Side-chain swaps in a minibinder against an Fe/B12 periplasmic-binding domain-containing protein

The target was a bacterial Fe/B12 periplasmic-binding domain-containing protein.

Target sequence: MSLSIYFLLPNRSYAGDGTRSTLGLSVENHFAFAVYMYGEYPPFNEYNVGNIEWVRDMEGDVFNLGGDPPDVEDLQLTPITIEELGERMRDADVIIPYGLPKPSSPPPDTCG

Starting binder sequence: GNEEFERLMEFLANVFKNPTPVSKAILEVMIYALENILEEAEKNGKPPKIKFIFILIDDDDTPIVFPLSAALDPEALKELIEFLKELLEKQ

Predicted starting complex, target first:
């Protein structure tokens, strides 16, 4: 069963890992999307650019929410507004914010 | 249930306790997403289900997985949206 899955990537230090995780779900026949947020980009080396290209080739997409991405050969990001992203999420099965700091307080019990 | 909802709200309050521009951006996206999910649920009469998987970063840069799944009726979802808006305004 194919799921629609959105990785929200607010943290440049983990955006490459988030992109790779997105590709991993595409390979498992999910509709996987990554969203770079407000200029928090991974390094656009051959590996990350290749992963982006692969996600896009596998019927996912990699979005740019705000920010000005660098002009890098073979890099294609789909511009998106926050309103458009919200509308797409009507059909989302899973939303994955990736890279926020863990709170220092004792964690609550896990739900679900 | 009420206990699941309270745990969800407590978790979100903790995650968004220390605001940064990037955590504020996540909060804004979540609000837009939940408003659209609510709108769809009311249109179709289907109970909404929230499924988030937070991947948080520990002090030693270790990713920690927190799956959050809640079955909320539209009124509870409205309360959650208002709660998130309050968190955003207090940032």

All the structures and binding effects described here were predicted by computation, not measured.

1. The first design made three swaps in the starting binder, our initial reference: Ile37→Lys, Ile57→Phe and Pro63→Glu. Ile37, in helix 2, grazed target Met89; Ile57, in strand 1, lay against target Tyr14 and Gly99; Pro63, in strand 2, had no steady partner. Under these swaps, predicted affinity moved upward, and this design became the reference. Lys37 hydrogen-bonded to the target backbone at Arg90 and Ala92, Phe57 added target Tyr98 while keeping its backbone bonds to Leu100 and Lys102, and Glu63 stayed unengaged. Either the new hydrogen bonds or the aromatic packing could have helped.

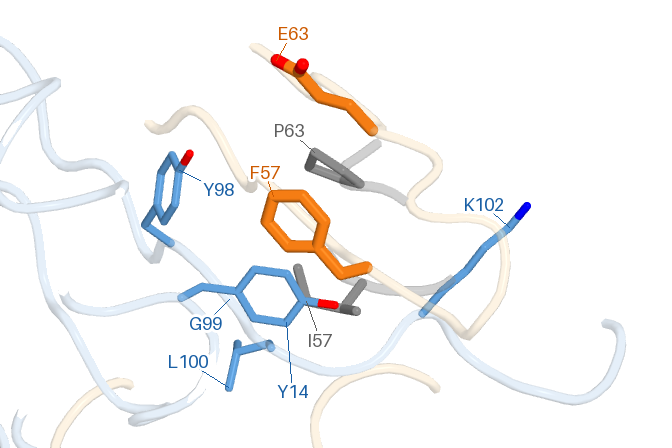
Ile57→Phe and Pro63→Glu, with old side chains in gray, new ones in orange, and target Tyr14, Tyr98 and Gly99 in blue. Dashes in these pictures mark polar contacts in a single prediction; the text goes by what most predictions agree on, which may be fewer bonds.

2. Next came Ile26→Val and Ile50→Tyr. Ile26, in helix 2, sat among target Leu8, Pro10, Met37, Pro97 and Leu100, while Ile50, in strand 1, touched target Ile95. The predicted change in binding was a large decrease. Val26 kept only Pro10 and Met37, and Tyr50 found no lasting contact. Nonpolar packing thinned at both sites, so this design alone could not say which swap mattered.

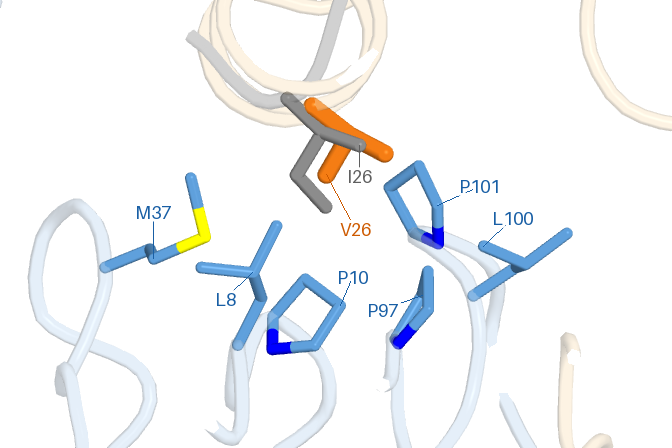
Ile26→Val among target Leu8, Pro10, Met37, Pro97 and Leu100.

3. Tyr32→Leu, Ile50→Ser and Phe57→Trp came together. Tyr32, in helix 2, rested on target Gly86, Ile50 on target Ile95, and Phe57 on target Tyr14, Tyr98 and Gly99. Against the reference, this variant was predicted to bind far more weakly. Leu32 met target Ile82 and Ser50 met target Asp93, while Trp57 kept only Tyr14 and lost its backbone hydrogen bonds. The bulkier ring may have disturbed the pairing of binder and target strands, though losing Ile50 was also a suspect.

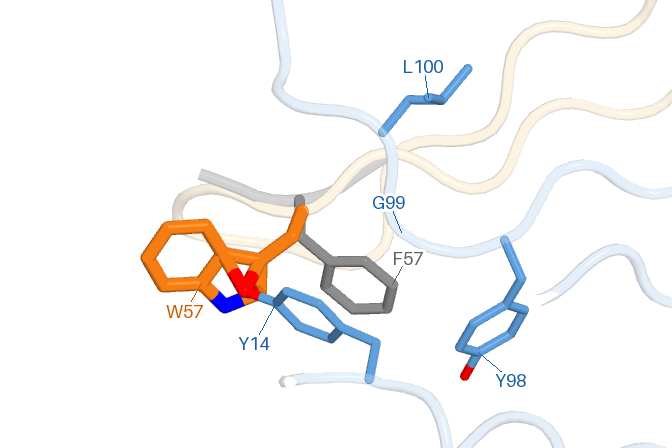
Phe57→Trp beside target Tyr14, Tyr98, Gly99 and Leu100.

4. This design paired Ala25→Ile, at a helix 2 position touching target Tyr38, with Phe57→Ile, which removed the ring lying against target Tyr14 and Tyr98. After these swaps, the binder showed a loss in predicted affinity. Ile25 additionally reached target Met37, but Ile57 gave up Tyr98. That fitted a useful role for phenylalanine, although crowding at position 25 could not be excluded.

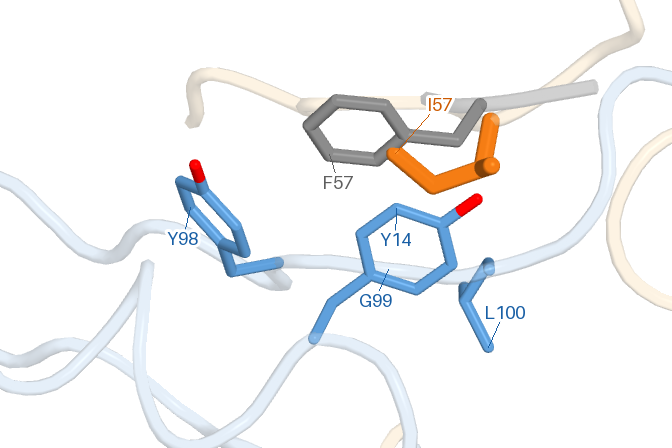
Phe57→Ile with target Tyr14, Tyr98, Gly99 and Leu100.

5. Two valines changed next, through Val15→Asn and Val22→Glu. Val15, in helix 1, touched target Pro103; Val22, in helix 2, touched target Pro10, Met37 and Tyr38. When the binder took on both, the result was a predicted improvement in binding, and a new reference. Asn15 stayed against Pro103, Glu22 lay against target Pro10 and Asn11, and binder Val29 gained target Met37 and Ile82. The polar replacements may have let helix 2 settle more favorably.

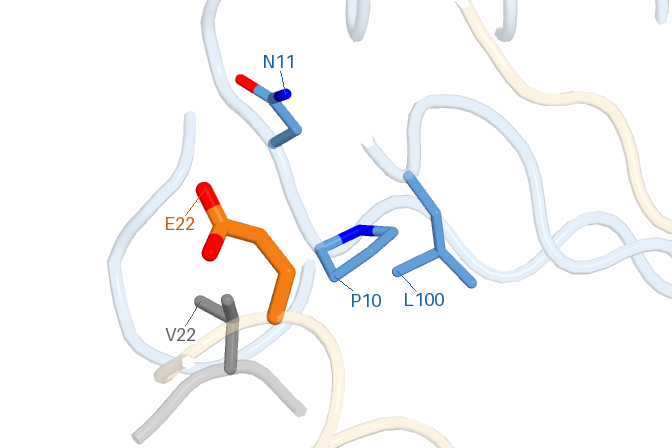
Val22→Glu near target Pro10, Asn11 and Leu100, with the old binder laid onto the new pose.

6. Asn18→Asp altered a binder loop residue with no stable target contact. Under this swap, predicted affinity hardly moved, and the reference stood. Asp18 was equally unengaged, which probably explained why the added charge mattered so little.

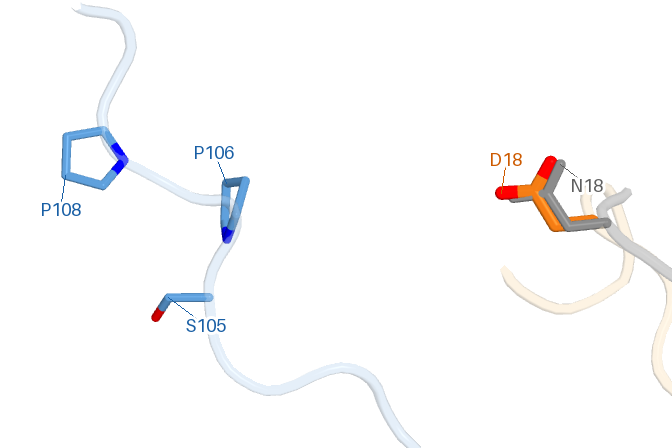
Asn18→Asp with target Ser105, Pro106 and Pro108.

7. Glu40→Trp, Asp58→Trp and Asp61→Tyr traded acids for aromatics. Glu40, in helix 2, formed a salt bridge with target Arg90; Asp58, in strand 1, brushed target Tyr14 and Lys102; Asp61, in strand 2, hydrogen-bonded to that tyrosine. The computed change in binding was a decrease. Trp40 still touched Arg90, Trp58 spread over target Pro103 and Ser105 through Pro107, and Tyr61 lost hold of the target. The added packing apparently did not repay the lost polar interactions.

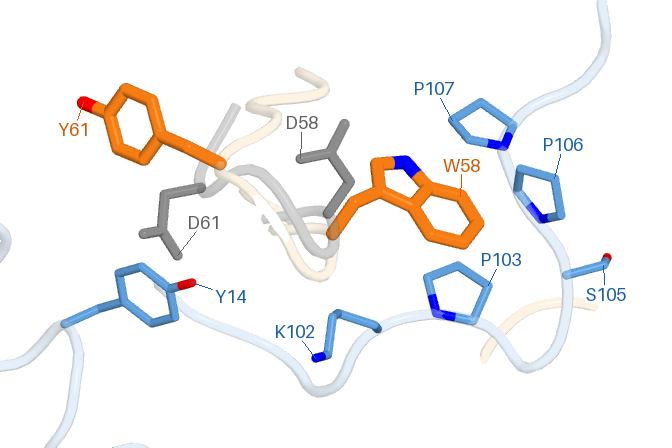
Asp58→Trp and Asp61→Tyr with target Tyr14, Lys102, Pro103 and Ser105 through Pro107.

8. Ile64→Gly removed a strand 2 side chain that leaned on target Lys102. Compared with the reference, the variant was predicted to bind more weakly. Gly64 scarcely reached the lysine, although binder Asp58 gained a salt bridge to it. Lost packing was one likely cost, and glycine's flexibility may also have loosened the strand.

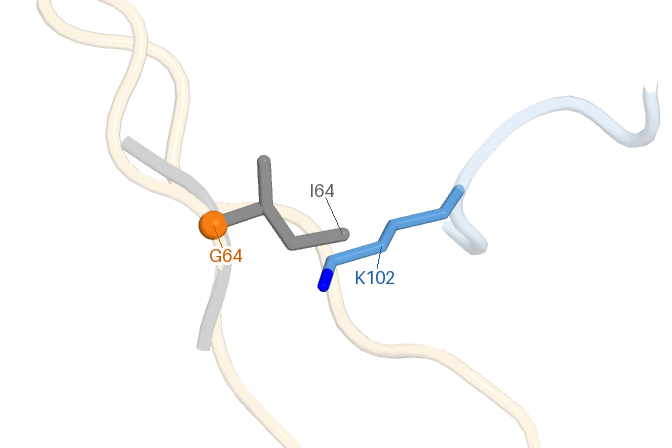
Ile64→Gly beside target Lys102.

9. Phe11→Tyr added a hydroxyl to a helix 1 residue that had no regular target partner. After this swap, the binder showed a large loss in predicted affinity. Tyr11 touched target Pro103, while binder Asn36 lost its hydrogen bond to target Gly86 and binder Ile53 left target Ile96. These shifts did not readily explain so large an effect; perhaps the hydroxyl upset the binder's own core.

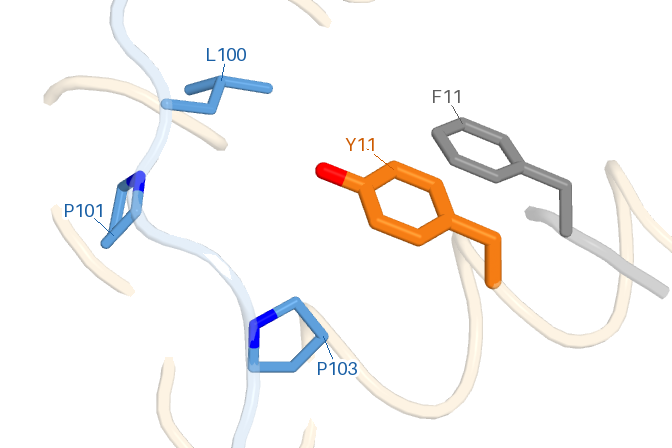
Phe11→Tyr near target Leu100, Pro101 and Pro103.

10. Pro48→Ala changed a strand 1 residue that made no consistent contact with the target. With the alanine in place, the result was an improvement in predicted binding, and this design became the reference. Ala48 made no steady contact either, and binder Asn36 and Glu39 lost polar links to target Arg90, so the contacts did not explain the gain. Proline fits poorly in many strands, and removing it may have relaxed this one.

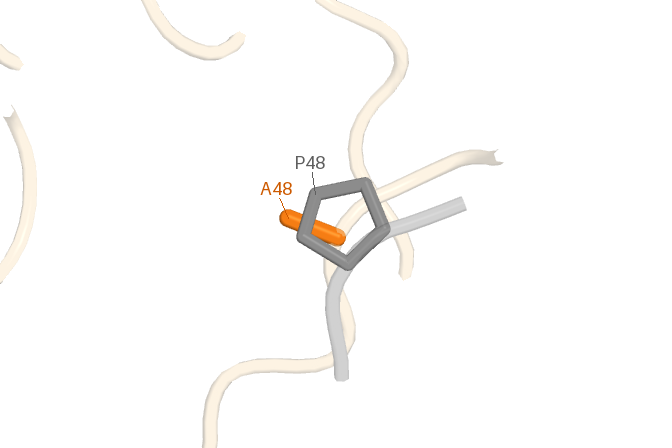
Pro48→Ala, with no target residue near enough to draw.

11. Then came Val29→Leu and Ile53→Ala. Val29, in helix 2, nestled among target Leu8, Met37, Ile82, Leu85 and Met89; Ile53, in strand 1, covered target Val94 and Ile96. Under these swaps, predicted affinity dropped steeply. Leu29 lost Met37, and Ala53 lost Val94 while keeping its backbone bond to target Ile95. Extra bulk may have displaced the helix, or the strand may have needed its larger side chain; the two were not separated.

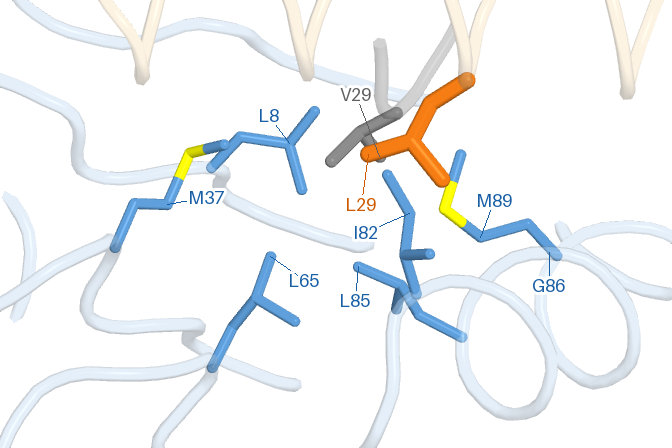
Val29→Leu among target Leu8, Met37, Ile82, Leu85 and Met89.

12. Asn36→Ser was combined with Asp59→Glu. Asn36, in helix 2, hydrogen-bonded to the backbone of target Gly86 and touched its neighbors Glu87 and Arg90; Asp59, in a loop, skimmed target Lys102 through Ser104. The predicted change in binding was essentially none, leaving the reference in place. Ser36 made only glancing contact and Glu59 nothing steady, suggesting that the asparagine's interactions were dispensable.

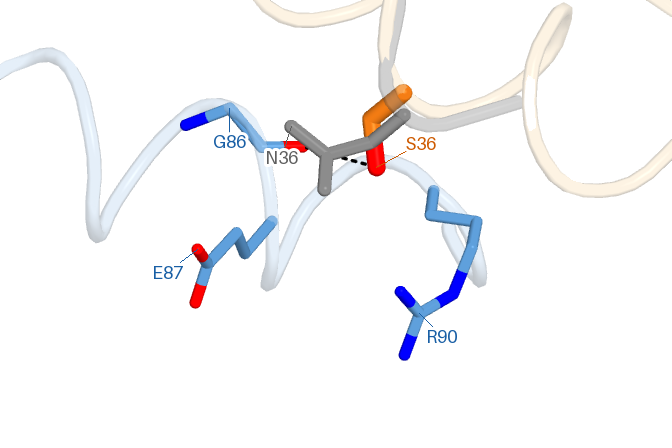
Asn36→Ser beside target Gly86, Glu87 and Arg90.

13. Glu22→Gln, Ile26→Val and Asn36→Ser all fell in helix 2. Glu22 touched target Pro10 and Asn11, Ile26 occupied the nonpolar patch around target Leu8 and Met37, and Asn36 bonded to target Gly86. This variant and the reference were predicted to bind about equally, so the reference stayed. Gln22 kept the same partners, Ser36 kept the hydrogen bond, and Val26 held target Pro10, Pro97 and Leu100. Valine's acceptability here pointed toward Ile50→Tyr as the likelier problem in design 2, although the reference had since changed.

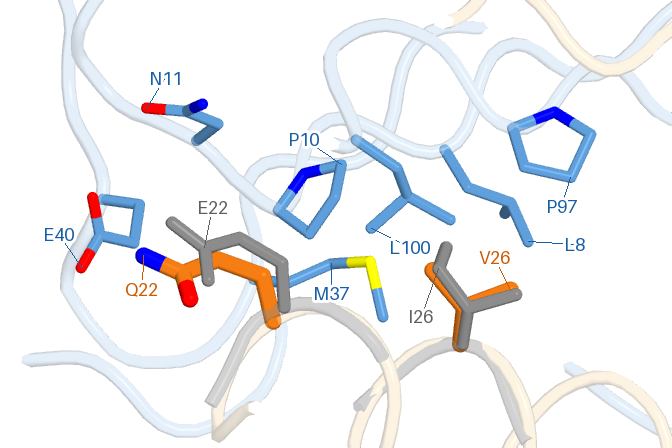
Ile26→Val and Glu22→Gln with target Leu8, Pro10, Asn11, Met37, Pro97 and Leu100.

14. Another design carried Phe16→Pro, Tyr32→His and Glu40→Asp. Phe16, in a loop, lay on target Leu100, Tyr32 on target Ile82 and Glu83, and Glu40 on target Arg90. After the swaps, the binder showed a loss in modelled affinity. Pro16 touched target Ser104 instead, His32 kept only Ile82, and Asp40 formed a salt bridge with Arg90. Reduced aromatic packing, or a loop constrained by proline, may have outweighed that bridge.

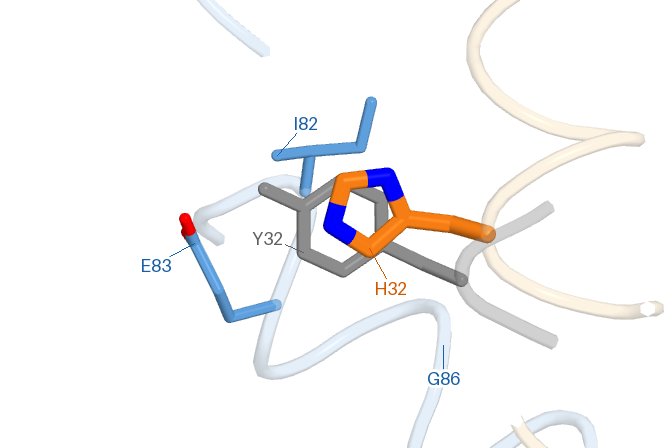
Tyr32→His beside target Ile82, Glu83 and Gly86.

15. Ile26→Val and Asn36→Ser returned as a pair, replacing the residues on the target's Leu8 and Met37 patch and at its Gly86 backbone. When the binder took them on, the result was no appreciable change in predicted binding, and neither was kept. Val26 again held target Pro10, Pro97 and Leu100, and Ser36 bonded to Gly86. Gln22 therefore seemed not to have masked a penalty in design 13.

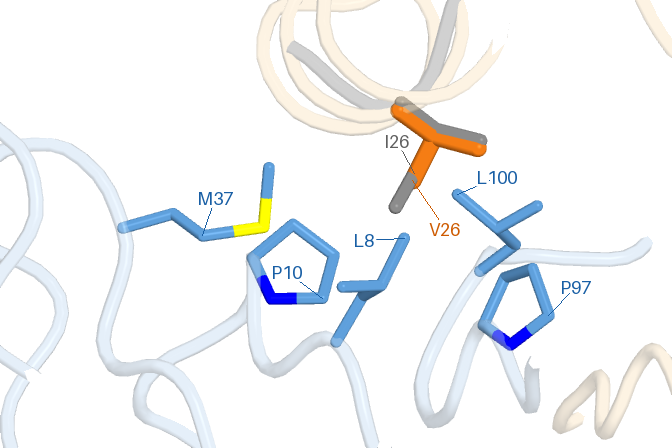
Ile26→Val with target Leu8, Pro10, Met37, Pro97 and Leu100.

16. Ile26→Ala and Asn36→Glu changed the same sites, where isoleucine filled the target's nonpolar patch and asparagine met target Gly86, Glu87 and Arg90. Under this pair, computed affinity stayed about level, and the reference remained. Ala26 only grazed the patch, while Glu36 formed a salt bridge with Arg90 but sat near the like-charged Glu87. Either position 26 mattered less than its contacts suggested, or the bridge offset the lost packing.

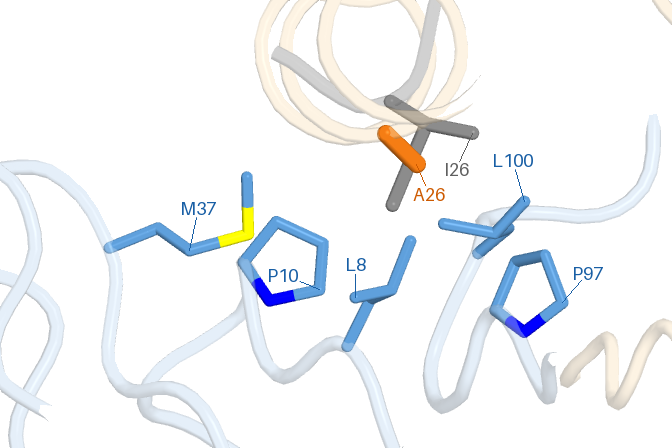
Ile26→Ala among target Leu8, Pro10, Met37, Pro97 and Leu100.

17. Glu40→Gln neutralized a binder residue that rested on target Arg90, close to the negatively charged target Asp91. The predicted change in binding was negligible, and the swap was not kept. Gln40 still lay against Arg90 without the like-charge pairing, so attraction and repulsion at this site may have roughly cancelled.

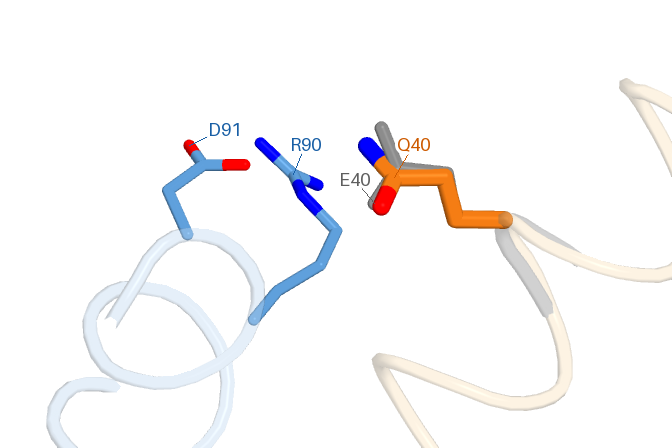
Glu40→Gln beside target Arg90 and Asp91.

The best overall was design 10, predicted to bind far better than the start. It carried Val15→Asn, Val22→Glu, Ile37→Lys, Pro48→Ala, Ile57→Phe and Pro63→Glu, and its interface was modelled with confidence.

Final binder sequence: GNEEFERLMEFLANNFKNPTPESKAILEVMIYALENKLEEAEKNGKPAKIKFIFILFDDDDTEIVFPLSAALDPEALKELIEFLKELLEKQ

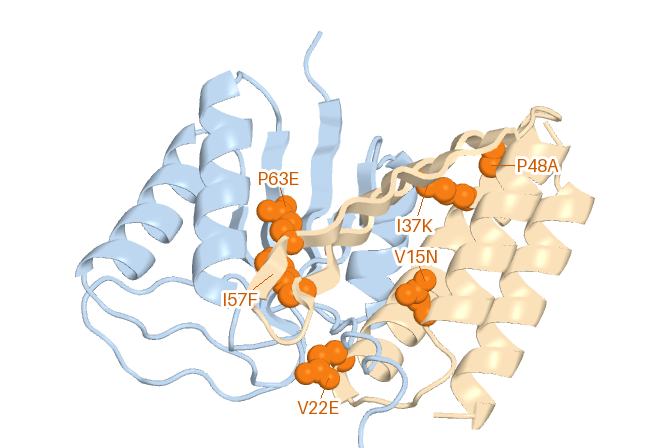
The whole final complex, with the target in pale blue, the binder in pale orange, and side chains that differ from the start as orange spheres.

So what did this target want? The predictions favored a binder whose strand 1 paired backbone to backbone with the target between Ile95 and Lys102, while helix 2 covered the neighboring nonpolar surface. On the binder's strands, they favored Ile53 against target Val94 and Ile96, phenylalanine at 57 against target Tyr14 and Tyr98, Asp61 hydrogen-bonding to Tyr14, and Ile64 against target Lys102. On the helix, they favored a compact valine at 29, tyrosine at 32, a polar residue at 22, and lysine at 37 reaching the target backbone. Most of these preferences came from combined swaps and remained inferences.

Binder positions 18, 26, 36 and 40 tolerated some substitution. The clearest things for a binder to avoid, each isolated by a single swap, were tyrosine at 11, glycine at 64 and proline at 48. The predictions also strongly disfavored the combinations that replaced Ile50, one of them with tryptophan at 57, and the one that enlarged Val29 while trimming Ile53.